# Reading an antibody interface with a DUF2383 protein

The starting design is an antibody Fv that sits against a mostly helical patch of a DUF2383 domain-containing protein from Alphaproteobacteria. Every structure and binding outcome here is computed, and nothing has been measured.

Target sequence: MRGETMYTSELLLDWQKDQYEHDMRNHFDILSLHKEERLKHYAMHFAKYAGRLARGNNEEKSTERTFVDALLVCLSAANTLHQKLSYSANRTNDSILIRLTDAAGRFNDAAEKIDHLEPFVDIARESNQDILDTLLDFAVSKAVDVEKTLQARRLELRDRQFFIR

Starting design: VH: EVQLVQSGAEVKKPGASVKVSCKASGYTFTKYAYHWVRQAPGQGLEWIGGILAEDGPAIYRRKFQGRVTMTADTSTSTVYMELSSLRSEDTAVYYCARNFKFAFDYWGQGTLVTVSS VL: DVQVTQSPSSLSASVGDRVTITCRSSQSAKYDFGINALSWYLHKPGKAPQLLIYEGSKRASGVPDRFSGSGSGTDFTLTISSLQPEDFATYYCMQFIGSTVTFGQGTKVEIK

Structure prediction before any mutation:
């Protein structure tokens, strides 16, 4: 209940608007891609983040870094899909690794179906919504200050290109 | 077939503005981004900025910030570039181009803009 | 403040010659997943530029296989294996990084 009270649809829409502004200023190269190619890039990133979680202690990036990077991509994907995000708490015992891997896999399935068109949009939106719910369940469980974490990460990415290393 | 067709040549005085159009056909206009590139006499290619066709703002090279405005009209599949406070060094051929991955695969035929007193 | 420099600035060649043009950037063009955001264009006076190579090495549709691109990161090469009469033109590389598109200064290929 408390997470759903904190993470209202109005707040999530503000996060999406902030993310679009950030992407225009800093990632215009990605936004300039054809929309279906852009979704394929988001799918590849979600798979990358699932891989970070699977590596566990062998991964250089912290779970918190993976969390915020996945959230930024989730917001960008929602903007590309014209999707209004909401938050519904999921009371499963599954780890963030299991849940993110499942939802990312379904997002990748949608991205693969781009040339078939019609079924992929609903699958993309549903899986992206499940990614958001997974990330916010993690944030609630770990008492993460999500707004400060987003702000800090966006400032880091202003000083360098997020998708270029 | 994919086409980008630009408006005709313009002759302007210093201090005036020019608005160049670029009409797309043969594909779904709103799925792409569009860029404007110019070439002044004796010079190389110079990127001016780009715009997302659907509901996106434009991004401009810093040199042009404050003098250039790009817009898109989805009902006519047309992108526009307006350059204000024209100077003689703005004399150039102006091209629109469609984004393809991280490159420009289709270009308009070019629009000569001449700025002279 | 990305700088993209082509070499040479101009060259003279005969039909049938192998031509190599290099493009060097002050910032890497390499994206995640091995994608290089560098492209090559052919430009003749009075005509629009024509895309030859994208993503560093991929030929655009309809481009003859005598054109090839190679390289990664900051250093890229366009090769024309056997120059044809229609290949005398100015060649540009272009890098698209973040919110910045930068063209090289151009390489003019002239008949000898």
């Amino acid at each position: 209940m408390r997470g759903e009270t904190m993470y209202t649809s109005e707040l999530l829409l503000d996060w999406q608007k902030d993310q679009y502004e950030h992407d225009m200023r800093n990632h215009f190269d990605i936004l300039s891609l054809h929309k279906e190619e852009r979704l394929k890039h988001y799918a590849m990133h979600f798979a990358k983040y699932a891989g970070r979680l699977a590596r566990g202690n062998n991964e250089e990036k912290s779970t918190e870094r993976t969390f915020v990077d996945a959230l930024l991509v989730c917001l960008s994907a929602a903007n590309t899909l014209h999707q209004k995000l909401s938050y519904s708490a999921n009371r499963t015992n599954d780890s963030i690794l299991i849940r993110l891997t499942d939802a990312a896999g379904r997002f990748n399935d949608a991205a693969e179906k781009i040339d078939h068109l019609e079924p992929f949009v609903d699958i993309a939106r549903e899986s992206n919504q499940d990614i958001l719910d997974t990330l916010l369940d993690f944030a609630v469980s770990k008492a993460v200050d999500v707004e400060k974490t987003l702000q800090a990460r966006r400032l880091e990415l202003r000083d360098r290109q997020f998708f270029i290393r | 077939e994919v086409q980008l067709v630009q408006s005709g040549a313009e002759v302007k005085k210093p201090g005036a503005s020019v608005k160049v159009s670029c009409k797309a056909s043969g594909y779904t206009f709103t799925k792409y981004a569009y860029h404007w590139v110019r070439q002044a006499p004796g010079q190389g290619l110079e990127w001016i900025g780009g715009i997302l066709a659907e509901d996106g703002p434009a991004i401009y090279r810093r040199k042009f910030q404050g003098r250039v405005t790009m817009t898109a009209d989805t009902s006519t599949s047309t992108v526009y570039m307006e350059l204000s406070s024209l100077r003689s060094e703005d004399t150039a051929v102006y091209y629109c181009a469609r984004n393809f991955k991280f490159a420009f695969d289709y270009w308009g035929q070019g629009t000569l803009v001449t700025v002279s007193s | 403040d990305v700088q993209v420099t082509q070499s040479p600035s101009s060259l003279s060649a005969s039909v049938g010659d192998r031509v190599t043009i290099t493009c060097r950037s002050s910032q890497s063009a390499k994206y995640d997943f091995g994608i290089n955001a560098l492209s090559w264009y052919l430009h003749k006076p009075g005509k629009a530029p024509q895309l030859l190579i994208y993503e560093g090495s991929k030929r655009a549709s309809g481009v003859p296989d005598r054109f090839s691109g190679s390289g990664s990161g900051t250093d890229f090469t366009l090769t024309i294996s056997s120059l044809q009469p229609e290949d005398f033109a100015t060649y540009y590389c272009m890098q698209f990084i973040g919110s910045t598109v930068t063209f090289g200064q151009g390489t003019k290929v002239e008949i000898k």

The prefixes H: and L: mark the binder's heavy and light chains, and unprefixed residues belong to the target. Numbering runs sequentially along each chain.

The binder's loops gather around the target stretch from Tyr20 to Glu37. CDR-H2 covers the hydrophobic Met24, Phe28 and Leu31, CDR-L3 hydrogen-bonds to the backbone, CDR-H3 meets Asp29 and Ser32, and CDR-H1 rests against His34. CDR-L1 reaches across to Met44 and His45. This design is the first running best, and each variant is built on the running best and compared with it.

## The light-chain loops and CDR-H3

After L:F33M in CDR-L1, how well does this binder bind?

Prediction: probably less well than before. L:Phe33 lies against Met44, His45 and Lys48, whereas methionine keeps only Met44. A broad ring seems to cover this surface better than a narrow, flexible chain. Phenylalanine stays.

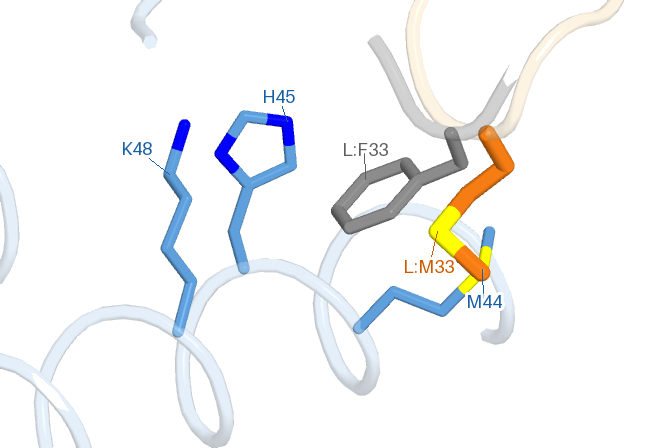
L:F33M beside Met44, His45 and Lys48, with the old side chain gray, the new one orange and target residues blue. These views use one predicted model apiece and draw its polar contacts as dashes; a bond that most other predictions lack is treated as absent in the text.

Suppose someone swaps in H:F102K in CDR-H3. Is that an upgrade for binding?

Prediction: yes, an upgrade. Phenylalanine touches Asp29, Ile30 and Leu33, while lysine concentrates on Asp29 and forms a salt bridge with it. Elsewhere, L:Ser99 gains hydrogen bonds to the backbone of Asn26 and His27, and H:Lys31 loses its salt bridge with Glu36. Either the new charge pairing or the closer fit of CDR-L3 may account for the gain. This variant becomes the running best.

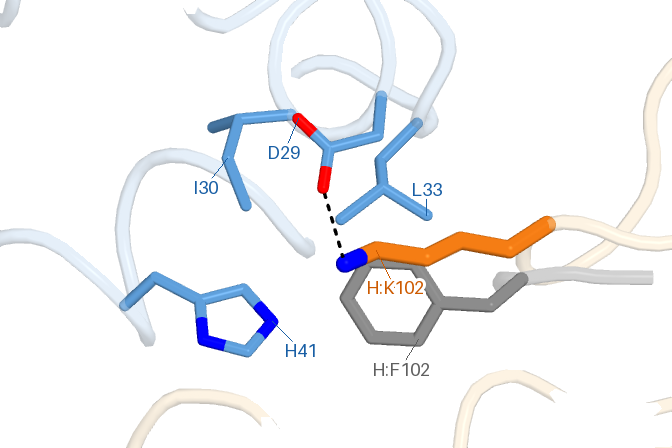
H:F102K with Asp29, Ile30, Leu33 and His41.

Is binding increased, decreased or unchanged by L:S99W in CDR-L3?

Prediction: decreased. Serine hydrogen-bonds to the backbone from Met24 through Phe28, but tryptophan only grazes Arg25, Asn26 and Phe28. Its bulky ring probably cannot settle where a small hydroxyl does. New heavy-chain contacts with Ser32, Leu33 and Glu36 do not compensate, so serine stays.

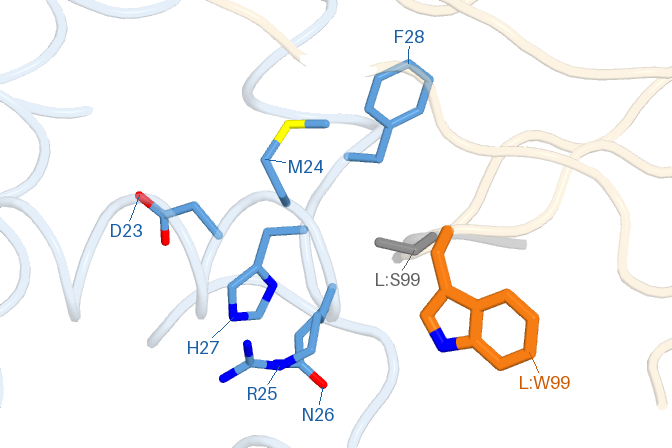
L:S99W beside the target stretch from Asp23 to Phe28.

How well does the binder bind after L:Y31G in CDR-L1?

Prediction: probably better than before. In the running best, tyrosine leans on Ile30. Glycine makes no lasting target contact, although H:Lys102 now reaches Leu33. The contacts hardly explain the gain; removing the ring may let neighboring loops settle more comfortably. The mutation is carried forward.

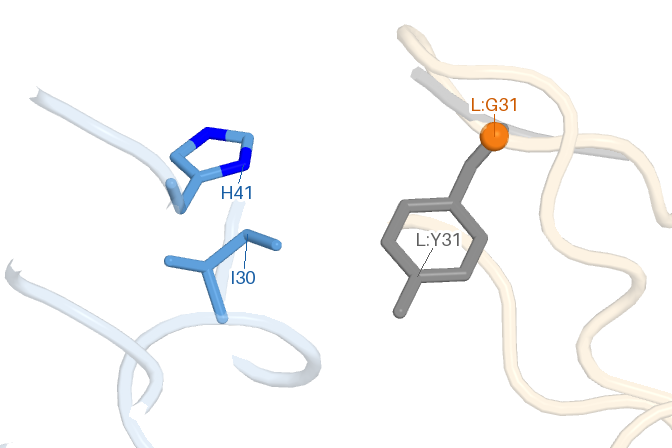
L:Y31G with Ile30 and His41.

## CDR-H2 and the hydrophobic patch

Would swapping in H:P57A be an upgrade?

Prediction: yes, it would. Alanine sits against Tyr20 and Met24 just as proline does, so the contacts offer no explanation. Proline restricts the backbone, and releasing that restriction may ease the loop's fit. H:Ala57 joins the running best.

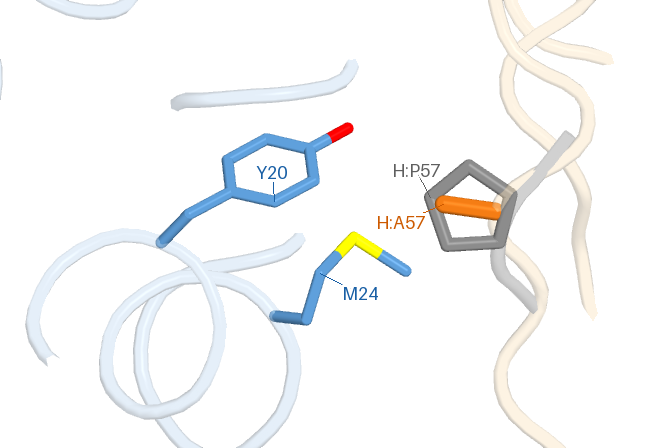
H:P57A beside Tyr20 and Met24.

Does H:L52Y increase binding, decrease it or leave it unchanged?

Prediction: binding decreases. Leucine nestles among Met24, Phe28 and Leu31. Tyrosine gives up those contacts and hydrogen-bonds to Arg38 instead, apparently a poor exchange for a well-fitted nonpolar side chain. Leucine stays.

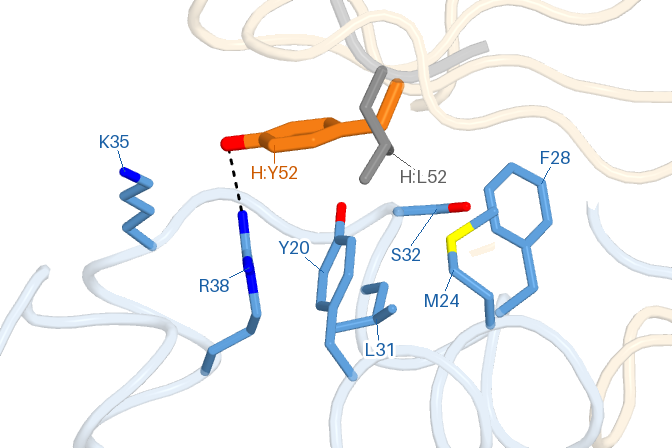
H:L52Y among target residues including Met24, Phe28, Leu31 and Arg38.

## CDR-L3 and CDR-H3 around Asp29

After L:G98H, how well does the binder hold its target?

Prediction: probably about as well as before. Histidine preserves glycine's hydrogen bonds to Phe28 and Asp29 and adds a contact with Gln161. Those bonds come from the binder's backbone, which may be why the side chain can change with little effect. The running best keeps glycine.

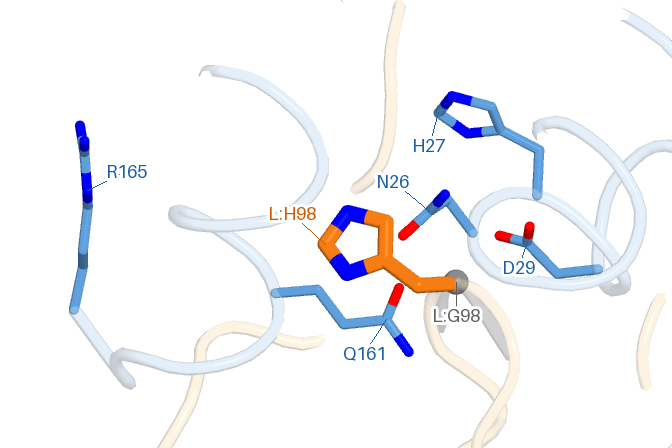
L:G98H with Asn26, His27, Asp29, Gln161 and Arg165.

Suppose H:K102N goes in. Is that an upgrade?

Prediction: no, more of a wash. Asparagine still touches Asp29 and Leu33, and replaces the salt bridge with a hydrogen bond to the Asp29 backbone. H:Asn99 loses its bond to the Ser32 side chain. A positive charge at position 102 therefore looks dispensable in this design, though lysine is retained.

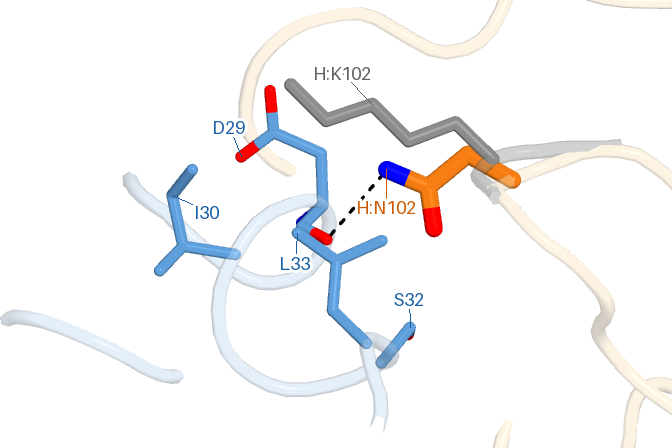
H:K102N with Asp29, Ile30, Ser32 and Leu33.

How would you classify binding after H:N99R: increased, decreased or unchanged?

Prediction: greatly decreased. Asparagine hydrogen-bonds to both the backbone and the side chain of Ser32. Arginine keeps the side-chain bond, moves the backbone bond to Asp29 and also touches Leu33, while H:Leu52 gains contact with Ser32. These contacts alone do not explain so large a drop. A long, charged residue may be hard to accommodate where a compact amide fits. Asparagine stays.

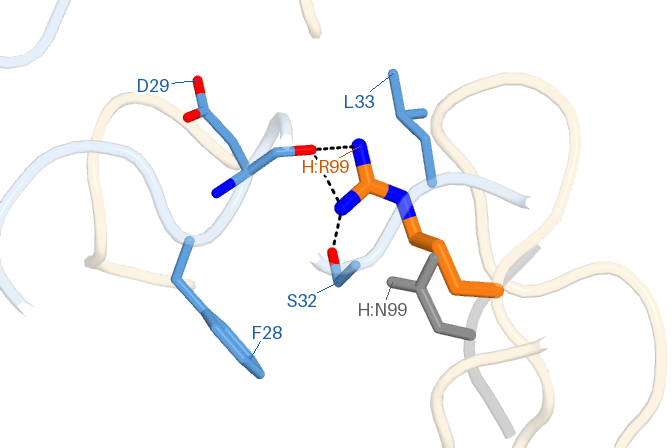
H:N99R with Phe28, Asp29, Ser32 and Leu33.

## The CDR-H1 and CDR-L1 flanks

How well does the binder bind with H:Y32W?

Prediction: probably about as well as before. Either aromatic ring rests against His34, and the larger one finds no additional partner. Tyrosine seems to supply enough surface already, and it remains.

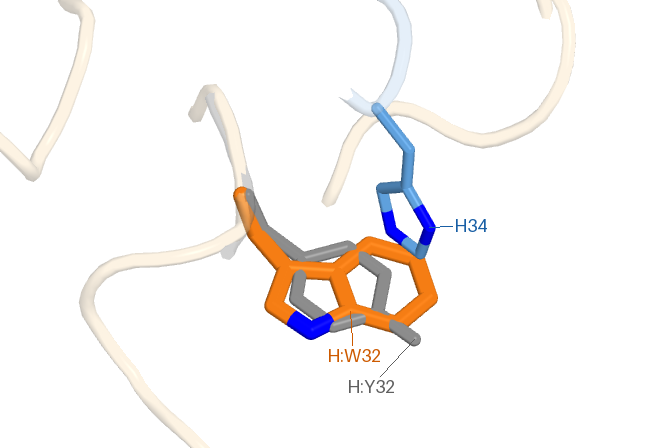
H:Y32W beside His34.

If someone swaps in L:Q27L, is binding upgraded?

Prediction: no, it is much the same. Glutamine only brushes Gln161, whereas leucine lies against Ile164. That nonpolar pairing is chemically reasonable, but perhaps too peripheral to matter. The mutation is not kept.

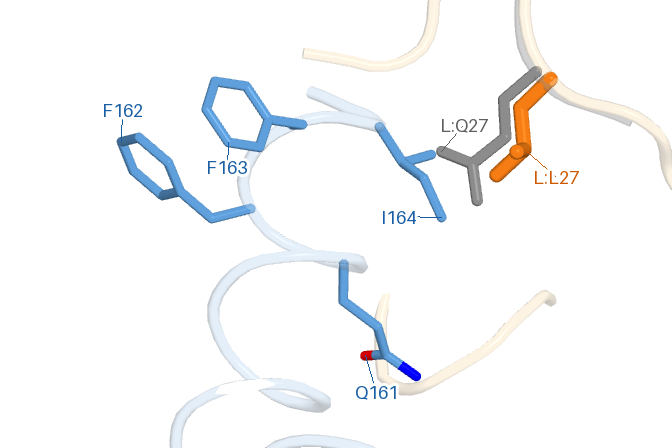
L:Q27L beside Gln161, Phe162, Phe163 and Ile164.

Does binding rise, fall or hold steady with L:G31S?

Prediction: it holds roughly steady. Glycine in the running best has only a glancing contact with Arg165, and serine has no stable partner on the target. Either small residue appears acceptable, and glycine stays.

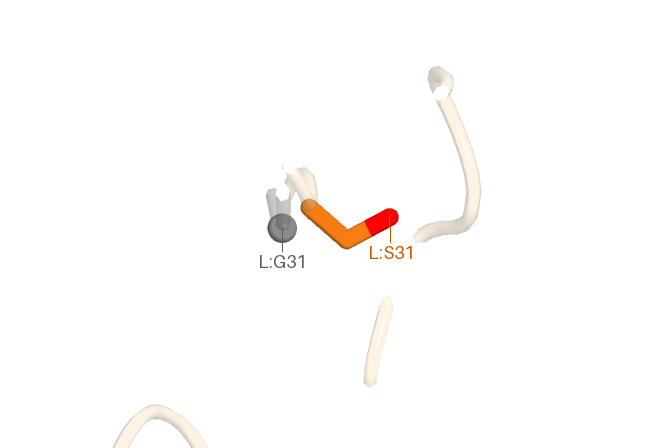
L:G31S, with no target residue near enough to be drawn.

After H:K31R, how well does this binder bind?

Prediction: probably no better or worse. Arginine keeps lysine's contact with His34, adds a hydrogen bond to it and forms a salt bridge with Glu36. Such bonds compete with water and immobilize a flexible side chain, which may cancel their benefit. Lysine remains.

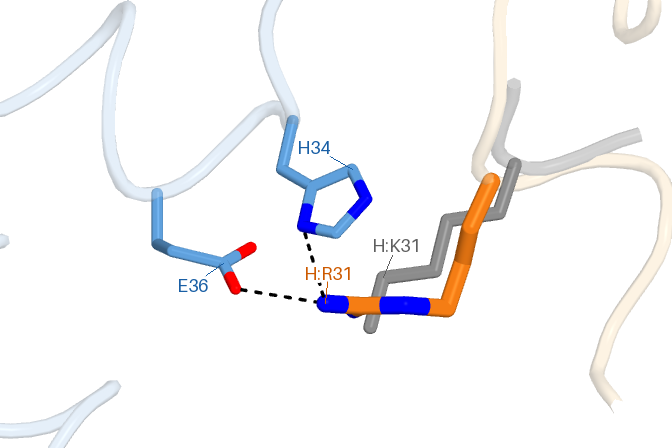
H:K31R with His34 and Glu36.

## The central stretch from Phe28 to Leu33

Suppose H:K102F restores the starting residue. Would that be an upgrade?

Prediction: no, about an even trade. Phenylalanine loses the salt bridge but touches Ile30 as well as Asp29 and Leu33. H:Lys101 gains close contact with Glu37, and H:Asn99 loses its bond to the Ser32 side chain. Lysine's earlier advantage is not seen with L:Y31G and H:P57A present, suggesting that it depends on the surrounding residues. The running best keeps lysine.

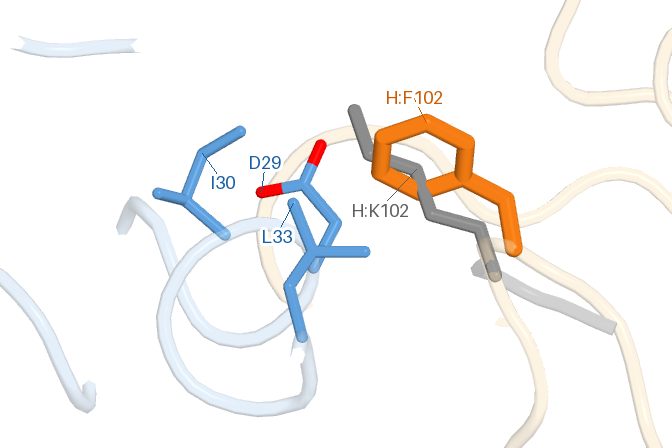
H:K102F with Asp29, Ile30 and Leu33.

With L:F96Y in CDR-L3, is binding increased, decreased or unchanged?

Prediction: essentially unchanged. Phenylalanine contacts Phe28, Asp29 and Ser32. Tyrosine still lies against the first two, and hydrogen-bonds to Ser32 and the Phe28 backbone. Meanwhile L:Gly98 loses its own backbone bond to Phe28, so gains and losses may balance. Phenylalanine stays.

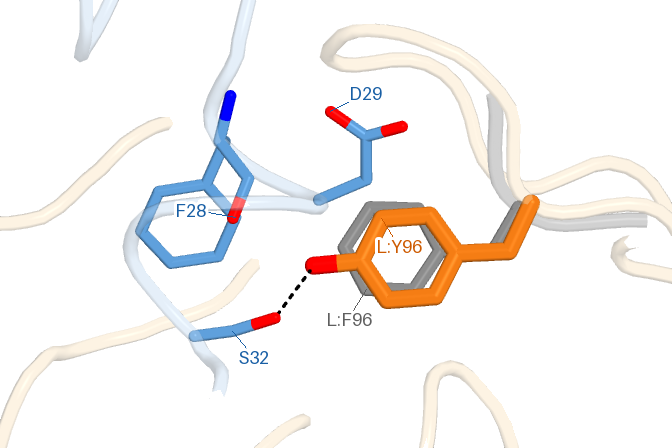
L:F96Y with Phe28, Asp29 and Ser32.

## The whole interface

The best design overall carries H:F102K, L:Y31G and H:P57A. It is predicted to bind far better than the starting design, and its interface is modelled with confidence.

Final design: VH: EVQLVQSGAEVKKPGASVKVSCKASGYTFTKYAYHWVRQAPGQGLEWIGGILAEDGAAIYRRKFQGRVTMTADTSTSTVYMELSSLRSEDTAVYYCARNFKKAFDYWGQGTLVTVSS VL: DVQVTQSPSSLSASVGDRVTITCRSSQSAKGDFGINALSWYLHKPGKAPQLLIYEGSKRASGVPDRFSGSGSGTDFTLTISSLQPEDFATYYCMQFIGSTVTFGQGTKVEIK

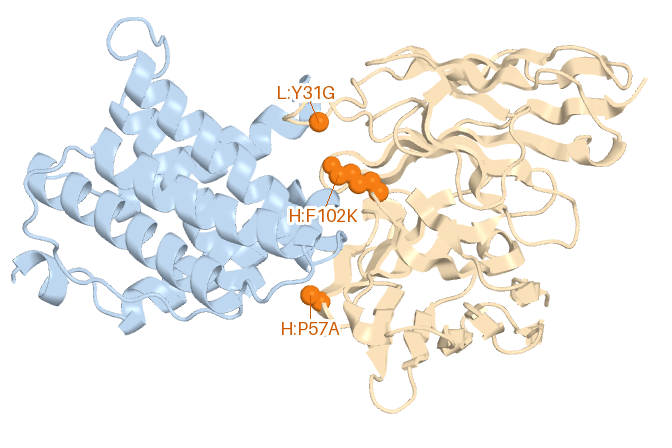
The final complex, with the target pale blue, the binder pale orange and side chains that differ from the start as orange spheres.

The predictions favor a binder that fits closely along the target from Met24 to Ser32. That means an aliphatic H:Leu52 against Met24, Phe28 and Leu31, a small polar L:Ser99 along the backbone, and a compact amide at H:Asn99 facing Ser32. To one side, they favor an aromatic L:Phe33 over Met44 and His45. They also prefer alanine to proline at H:57 and a small residue at L:31.

Lysine, asparagine and phenylalanine are predicted to serve similarly at H:102 in the final setting, and extra contacts with Glu36, Gln161 or Ile164 bring no clear benefit. The changes to avoid, by these predictions, are losing the ring at L:33 and putting larger side chains at H:52, L:99 and especially H:99.